Nanobody variants against a cyanobacterial aspartyl protease

Target, an aspartyl protease from Cyanobacteriota (possibly a single domain): MQGSLGENNELLFEIRLVTTDGIDFTIDAMLDTGFSGWLTLDIQDLDGLDVQYIGTQNMQLATGEEVEFNLYTGSIYFDRQEVNIIIHAALGIPQVLLGRQLLINRRLVVDISSSILTLGETTES

Starting nanobody, numbered sequentially along the chain: QVQLQESGGGLVQAGGSLRLSCTASGRTDDILEMGWFRQAPGKEREFVATVDGDDGDTDYADSVKGRFTISRDNAKNTVYLQMNSLKPEDTAVYYCAALALDPDNPGSVNLYWGQGTQVTVSS

Every structure and binding outcome here was predicted by computation, and none was measured.

The first variant, Pro106→Phe/Asn110→Gln, changed CDR3 residues that only grazed the target, the proline at Ile104 and Asn105, the asparagine at Asn84. It was far inferior to the starting design by the score. No reliable pose emerged, possibly because the loop needed proline's rigidity, though either mutation could have been responsible.

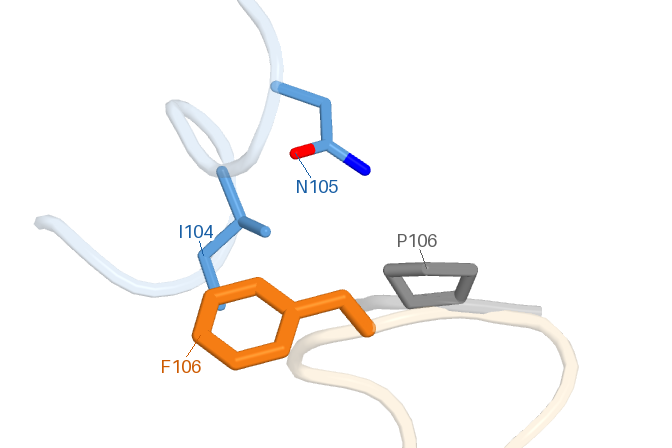
Pro106→Phe overlaid on the earlier pose, with the old side chain gray, the new one orange, and target Ile104 and Asn105 blue. Dashes in these pictures mark polar contacts in a single prediction; the text counts only contacts that most of the models share.

Gly107→Asn altered a CDR3 residue whose backbone hydrogen-bonded to target Trp38. Superior by the score, it became the current lead. Asn107 kept that bond and added others to the target backbone at Gln101 and Ile104, while binder Pro106 gained a backbone bond to Gln101. The new amide probably anchored the loop.

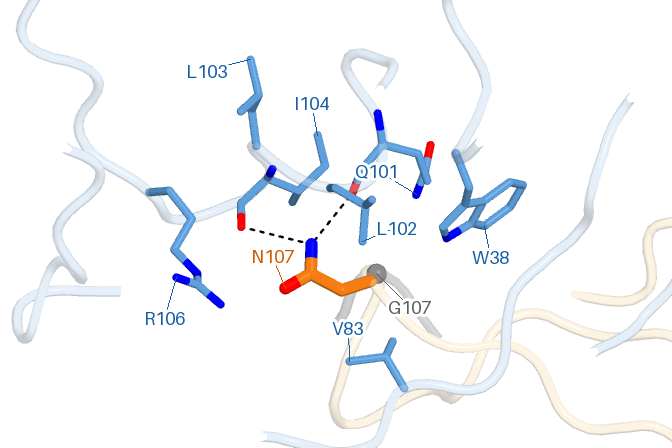
Gly107→Asn among target Trp38, Gln101 and Ile104.

In Glu33→Gln/Pro106→Val, the CDR1 glutamate had brushed target Ile54 and Leu71, and the proline had contacted Gln101 and Ile104. This variant scored as inferior. Gln33 made no lasting contact, and Val106 lay against target Ile104 and Asn105 without the Gln101 bond, suggesting that proline helped position the backbone.

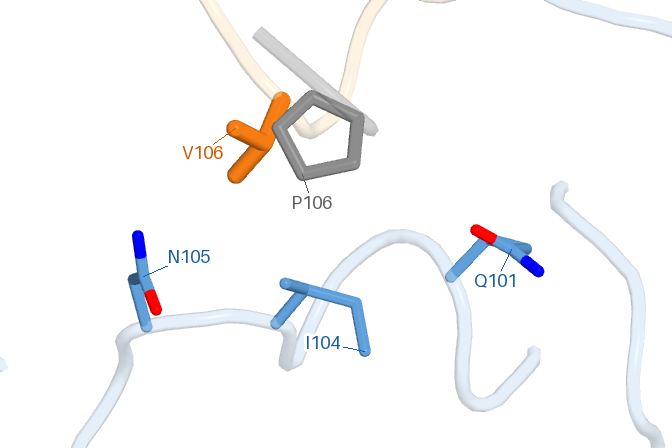
Pro106→Val beside target Gln101, Ile104 and Asn105.

Val109→Tyr replaced a CDR3 residue nestled among target Trp38, Asn84, Ile85 and Ile86, its backbone paired with that of Asn84. The result was far inferior by the score. The nanobody could not be placed with confidence, and the ring was probably too large for this site.

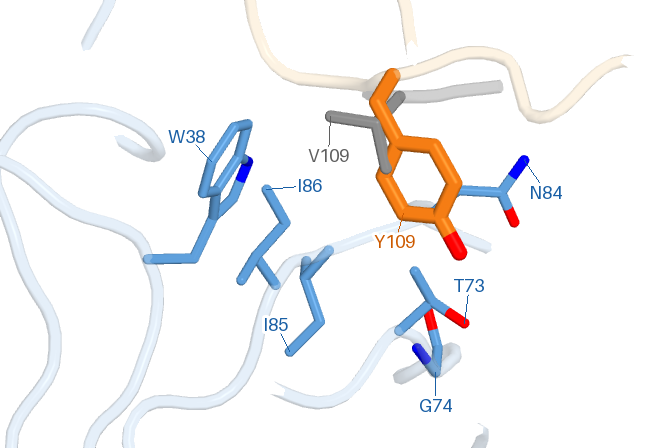
Val109→Tyr with target Trp38, Asn84, Ile85 and Ile86.

Asn107→Gly/Asn110→Gly removed the side chain bonded to target Gln101 and Ile104 and the one skimming Asn84. By the score it was far inferior. The pose shifted, Gly107 kept only the Trp38 bond, and Gly110 had no stable contact. Lost hydrogen bonds and a floppier loop were plausible causes.

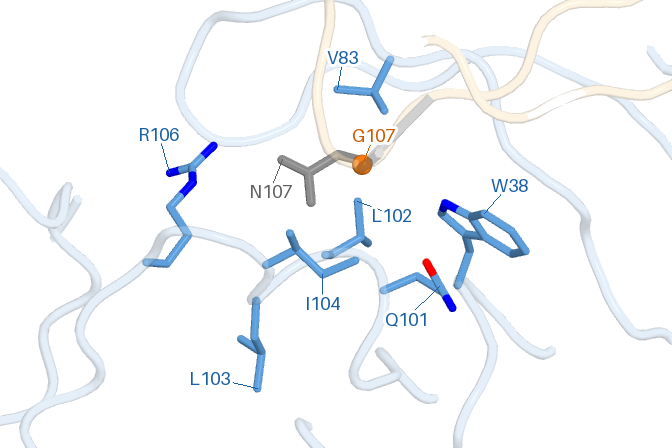
Asn107→Gly near target Trp38, Gln101 and Ile104.

Ser108→Tyr exchanged a CDR3 serine that hydrogen-bonded to the backbone of target Asn84. It proved far inferior to the current lead. No dependable pose was found, perhaps because only a small side chain fitted beside the target strand.

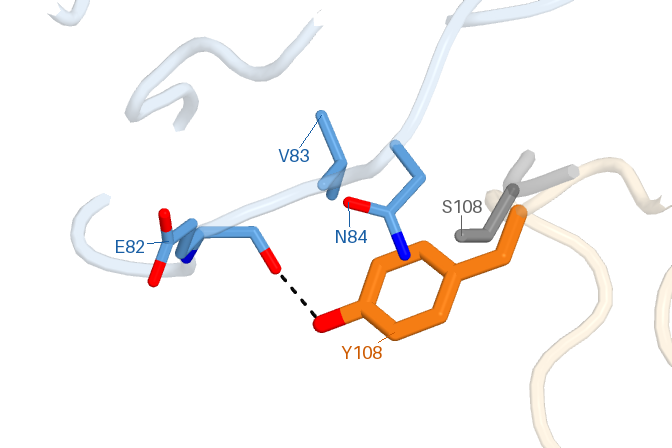
Ser108→Tyr alongside target Glu82, Val83 and Asn84.

Next came Leu99→Ala/Leu111→Ile in CDR3. Leu99 had rested on target Thr73 and Ile86, while Leu111 lightly touched Gln52 and Thr73. The score rated the pair far inferior. Ile111 settled against Thr73, but Ala99 scarcely reached Ile54, and binder Val109 lost Trp38. Alanine may have left a hydrophobic gap.

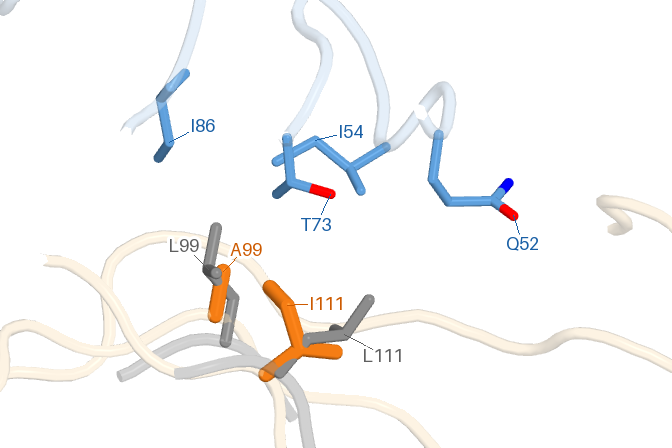
Leu99→Ala/Leu111→Ile with target Gln52, Ile54, Thr73 and Ile86.

Leu99→Glu/Ser108→Thr changed the leucine on target Thr73 and Ile86 and the serine bonded to Asn84. This variant was far inferior by the score and gave no trustworthy pose. A buried charge at 99 or crowding at 108 could have explained it.

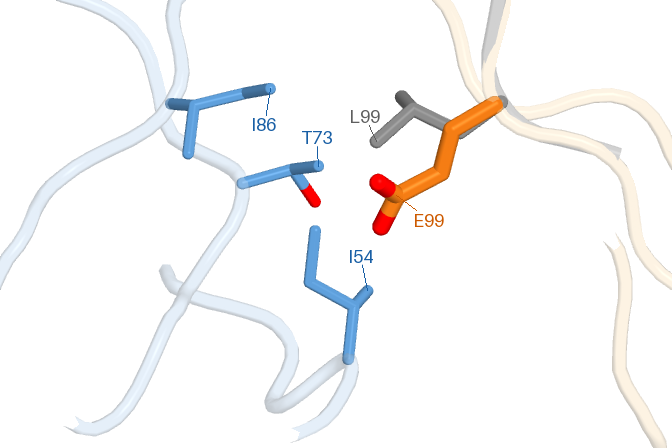
Leu99→Glu overlaid on the earlier pose, near target Ile54, Thr73 and Ile86.

Ser108→Leu/Val109→Leu replaced the neighbors that bonded to target Asn84, the valine also contacting Trp38, Ile85 and Ile86. It came out far inferior. The binding mode was unresolved, possibly reflecting the missing serine hydroxyl or a poor fit of either leucine.

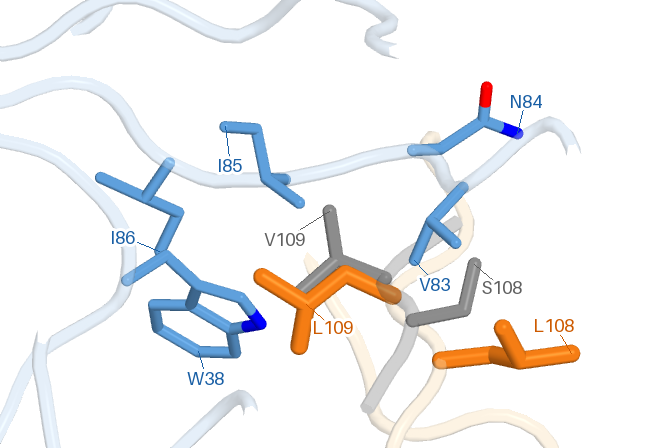
Ser108→Leu/Val109→Leu overlaid on the earlier pose, with target Trp38 and Val83 to Ile86.

Glu33→Tyr/Val109→Ile changed the glutamate at the edge of target Ile54 and Leu71 and the valine between Trp38 and the Asn84 strand. The pair was superior by the score and became the current lead. Tyr33 leaned on target Leu71, Ile109 reached Thr73 while keeping its backbone pairing, and binder Thr50 regained a bond to the Ile54 backbone. Either mutation may have improved hydrophobic packing.

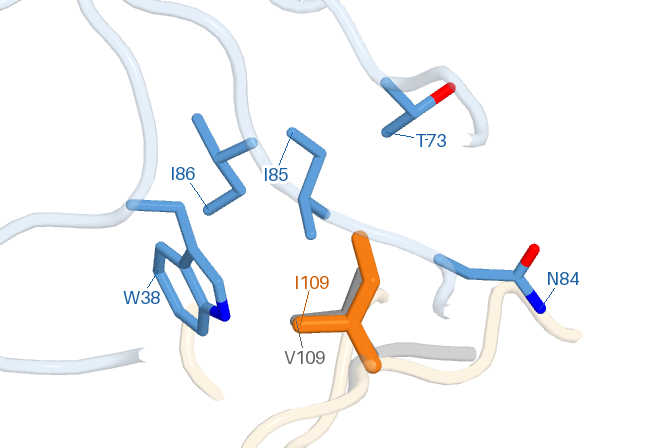
Val109→Ile among target Trp38, Thr73, Asn84 and Ile85.

In Asn107→His/Ile109→Met, the asparagine had contacted target Trp38, Gln101, Leu102 and Ile104, and the isoleucine Trp38, Thr73, Asn84 and Ile85. By the score, the variant was far inferior. His107 reached target Arg106 but lost the Gln101 bond, and Met109 traded Thr73 for Ile86. The new contacts apparently did not make up for the old ones.

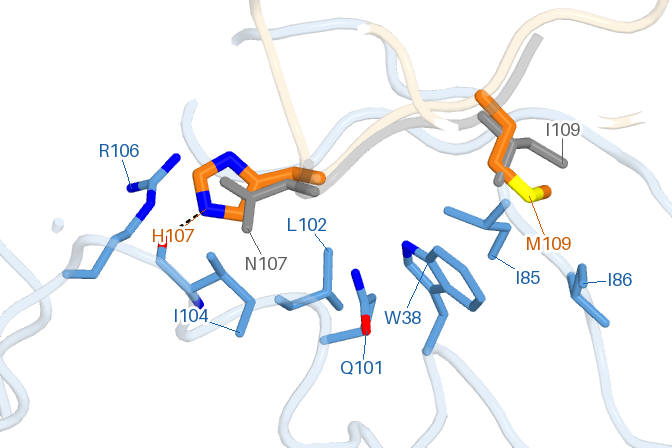
Asn107→His/Ile109→Met with target Trp38, Ile86, Gln101 and Arg106.

Asp59→Leu/Asn107→Glu altered that same asparagine and a CDR2 aspartate that lay on target Gly55 and bonded to Tyr53 and Thr56. It was far inferior to the current lead. Leu59 touched the same residues without hydrogen bonds, and Glu107 retained only its backbone bond to Trp38. Glutamate cannot donate hydrogen bonds to backbone carbonyls, which likely contributed.

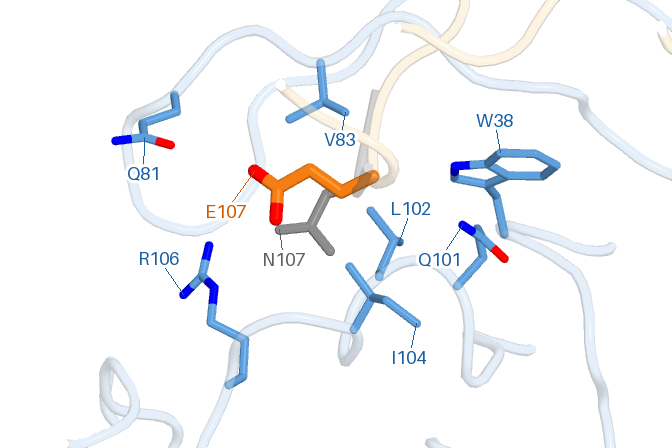
Asn107→Glu near target Trp38, Gln101 and Ile104.

Tyr33→Thr removed the ring resting on target Leu71. The mutation was inferior by the score. Thr33 found no steady partner, and binder Thr50 and Asp59 lost their bonds to target Ile54 and Tyr53, respectively. Threonine was presumably too short to span the gap.

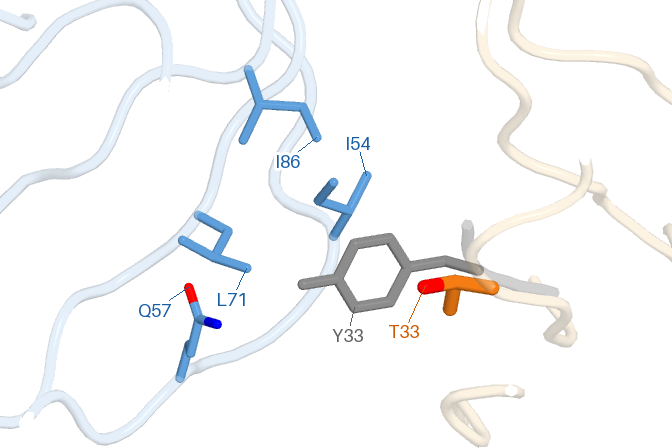
Tyr33→Thr with target Ile54, Leu71 and Ile86.

Pro106→Ser/Ile109→Met replaced the proline at target Gln101 and Ile104 and the isoleucine spanning Trp38, Thr73 and the Asn84 strand. It scored as inferior. Ser106 bonded to target Ile104 and Asn105 instead of Gln101, and Met109 again missed Thr73. Greater flexibility may have outweighed the added hydrogen bonds.

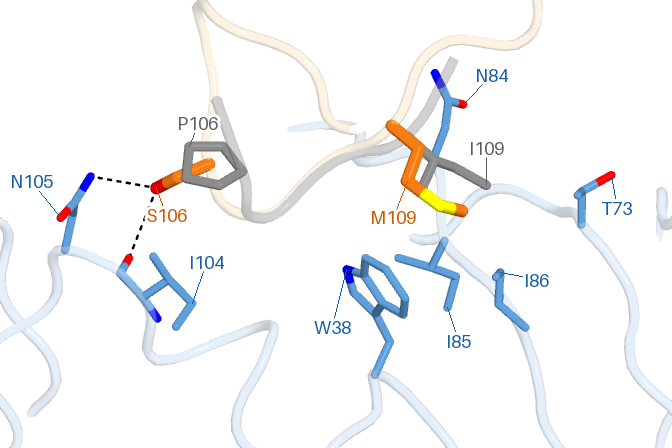
Pro106→Ser/Ile109→Met with target Trp38, Thr73, Ile104 and Asn105.

Leu99→Ile reshaped the side chain lying on target Thr73 and Ile86. The score placed it as superior, making it the current lead. Ile99 sat against target Ile54 and Thr73, so branching nearer the backbone seemed to suit this patch of strands.

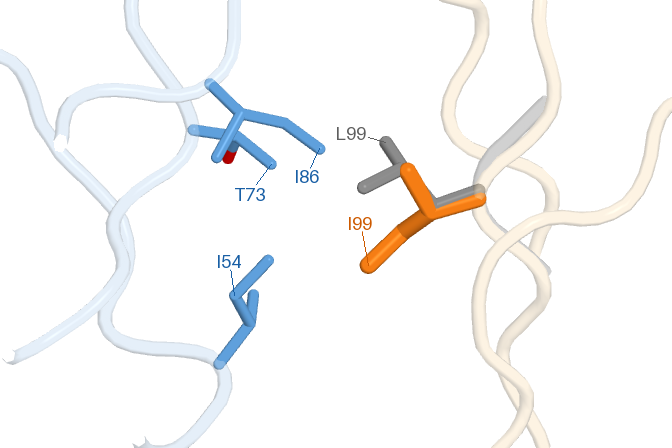
Leu99→Ile beside target Ile54, Thr73 and Ile86.

In Ile99→Thr/Leu101→Ile, the isoleucine had covered target Ile54 and Thr73, and the CDR3 leucine had touched Trp38. This variant was far inferior by the score. Ile101 kept Trp38, but Thr99 contacted only Ile86, and binder Asp59 lost its hold on Thr56. A smaller, more polar residue at 99 was a plausible cause, though it was not tested alone.

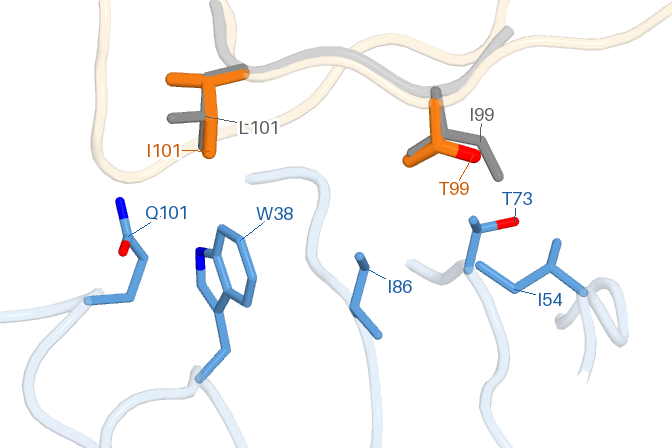
Ile99→Thr/Leu101→Ile with target Trp38, Ile54, Thr73 and Ile86.

Asp59→Thr/Leu101→Glu changed the aspartate now on target Gly55 and Thr56 and the leucine on Trp38. By the score it was about level with the current lead, which stayed in place. Thr59 preserved the hydrogen bonds to Thr56, while Glu101 left Trp38 and only grazed target Gln101. The leucine's packing therefore appeared dispensable, unless the threonine offset its loss.

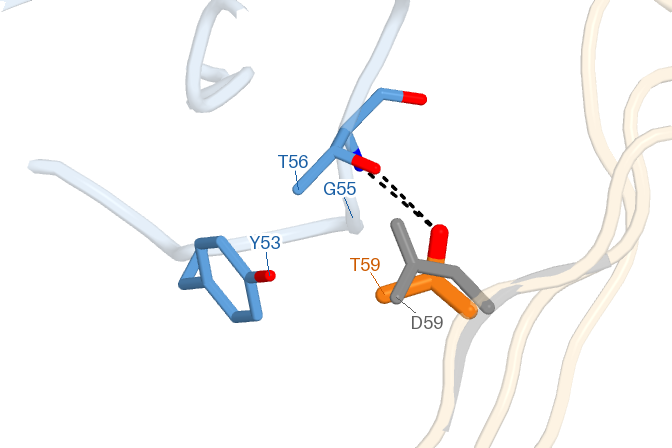
Asp59→Thr beside target Tyr53, Gly55 and Thr56.

Asp59→Tyr replaced the aspartate bonded to both the backbone and side chain of target Thr56. It was inferior by the score. Tyr59 kept the packing and the backbone bond but lost the side-chain bond, and binder Phe47 came off target Gly55. A compact polar residue probably fitted better.

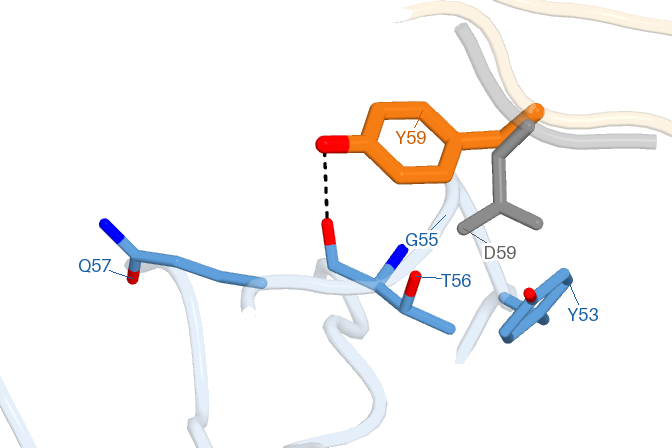
Asp59→Tyr with target Tyr53, Gly55, Thr56 and Gln57.

The best design carried Glu33→Tyr/Leu99→Ile/Gly107→Asn/Val109→Ile. It was far superior to the start by the score, and its interface was predicted with confidence.

Final nanobody: QVQLQESGGGLVQAGGSLRLSCTASGRTDDILYMGWFRQAPGKEREFVATVDGDDGDTDYADSVKGRFTISRDNAKNTVYLQMNSLKPEDTAVYYCAAIALDPDNPNSINLYWGQGTQVTVSS

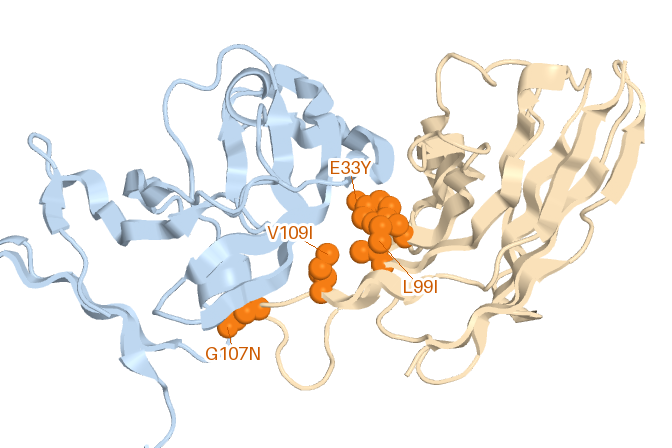
The final complex, with the target pale blue, the binder pale orange and the mutated side chains as orange spheres.

The predictions favored an interface carried largely by CDR3. They preferred asparagine at binder position 107 to bond with the target backbone at Gln101 and Ile104, flanked by proline at 106 and a small serine at 108. They also favored branched hydrophobic residues: isoleucine at 99 against target Ile54 and Thr73, and isoleucine or valine at 109 between Trp38 and the Asn84 strand. Position 101 appeared more tolerant.

Elsewhere on the binder, the predictions preferred tyrosine at 33 over target Leu71 and a short hydrogen-bonding residue at 59 for Thr56. Binder Phe37, Phe47 and Thr50 covered the target strand from Gln52 to Gly55 but were never varied. The predictions disfavored tyrosine at 59, 108 or 109 and threonine at 33. On the weaker evidence of paired mutations, they also argued against small or charged residues at 99, leucine or methionine at 109, and replacing Pro106 or Asn107.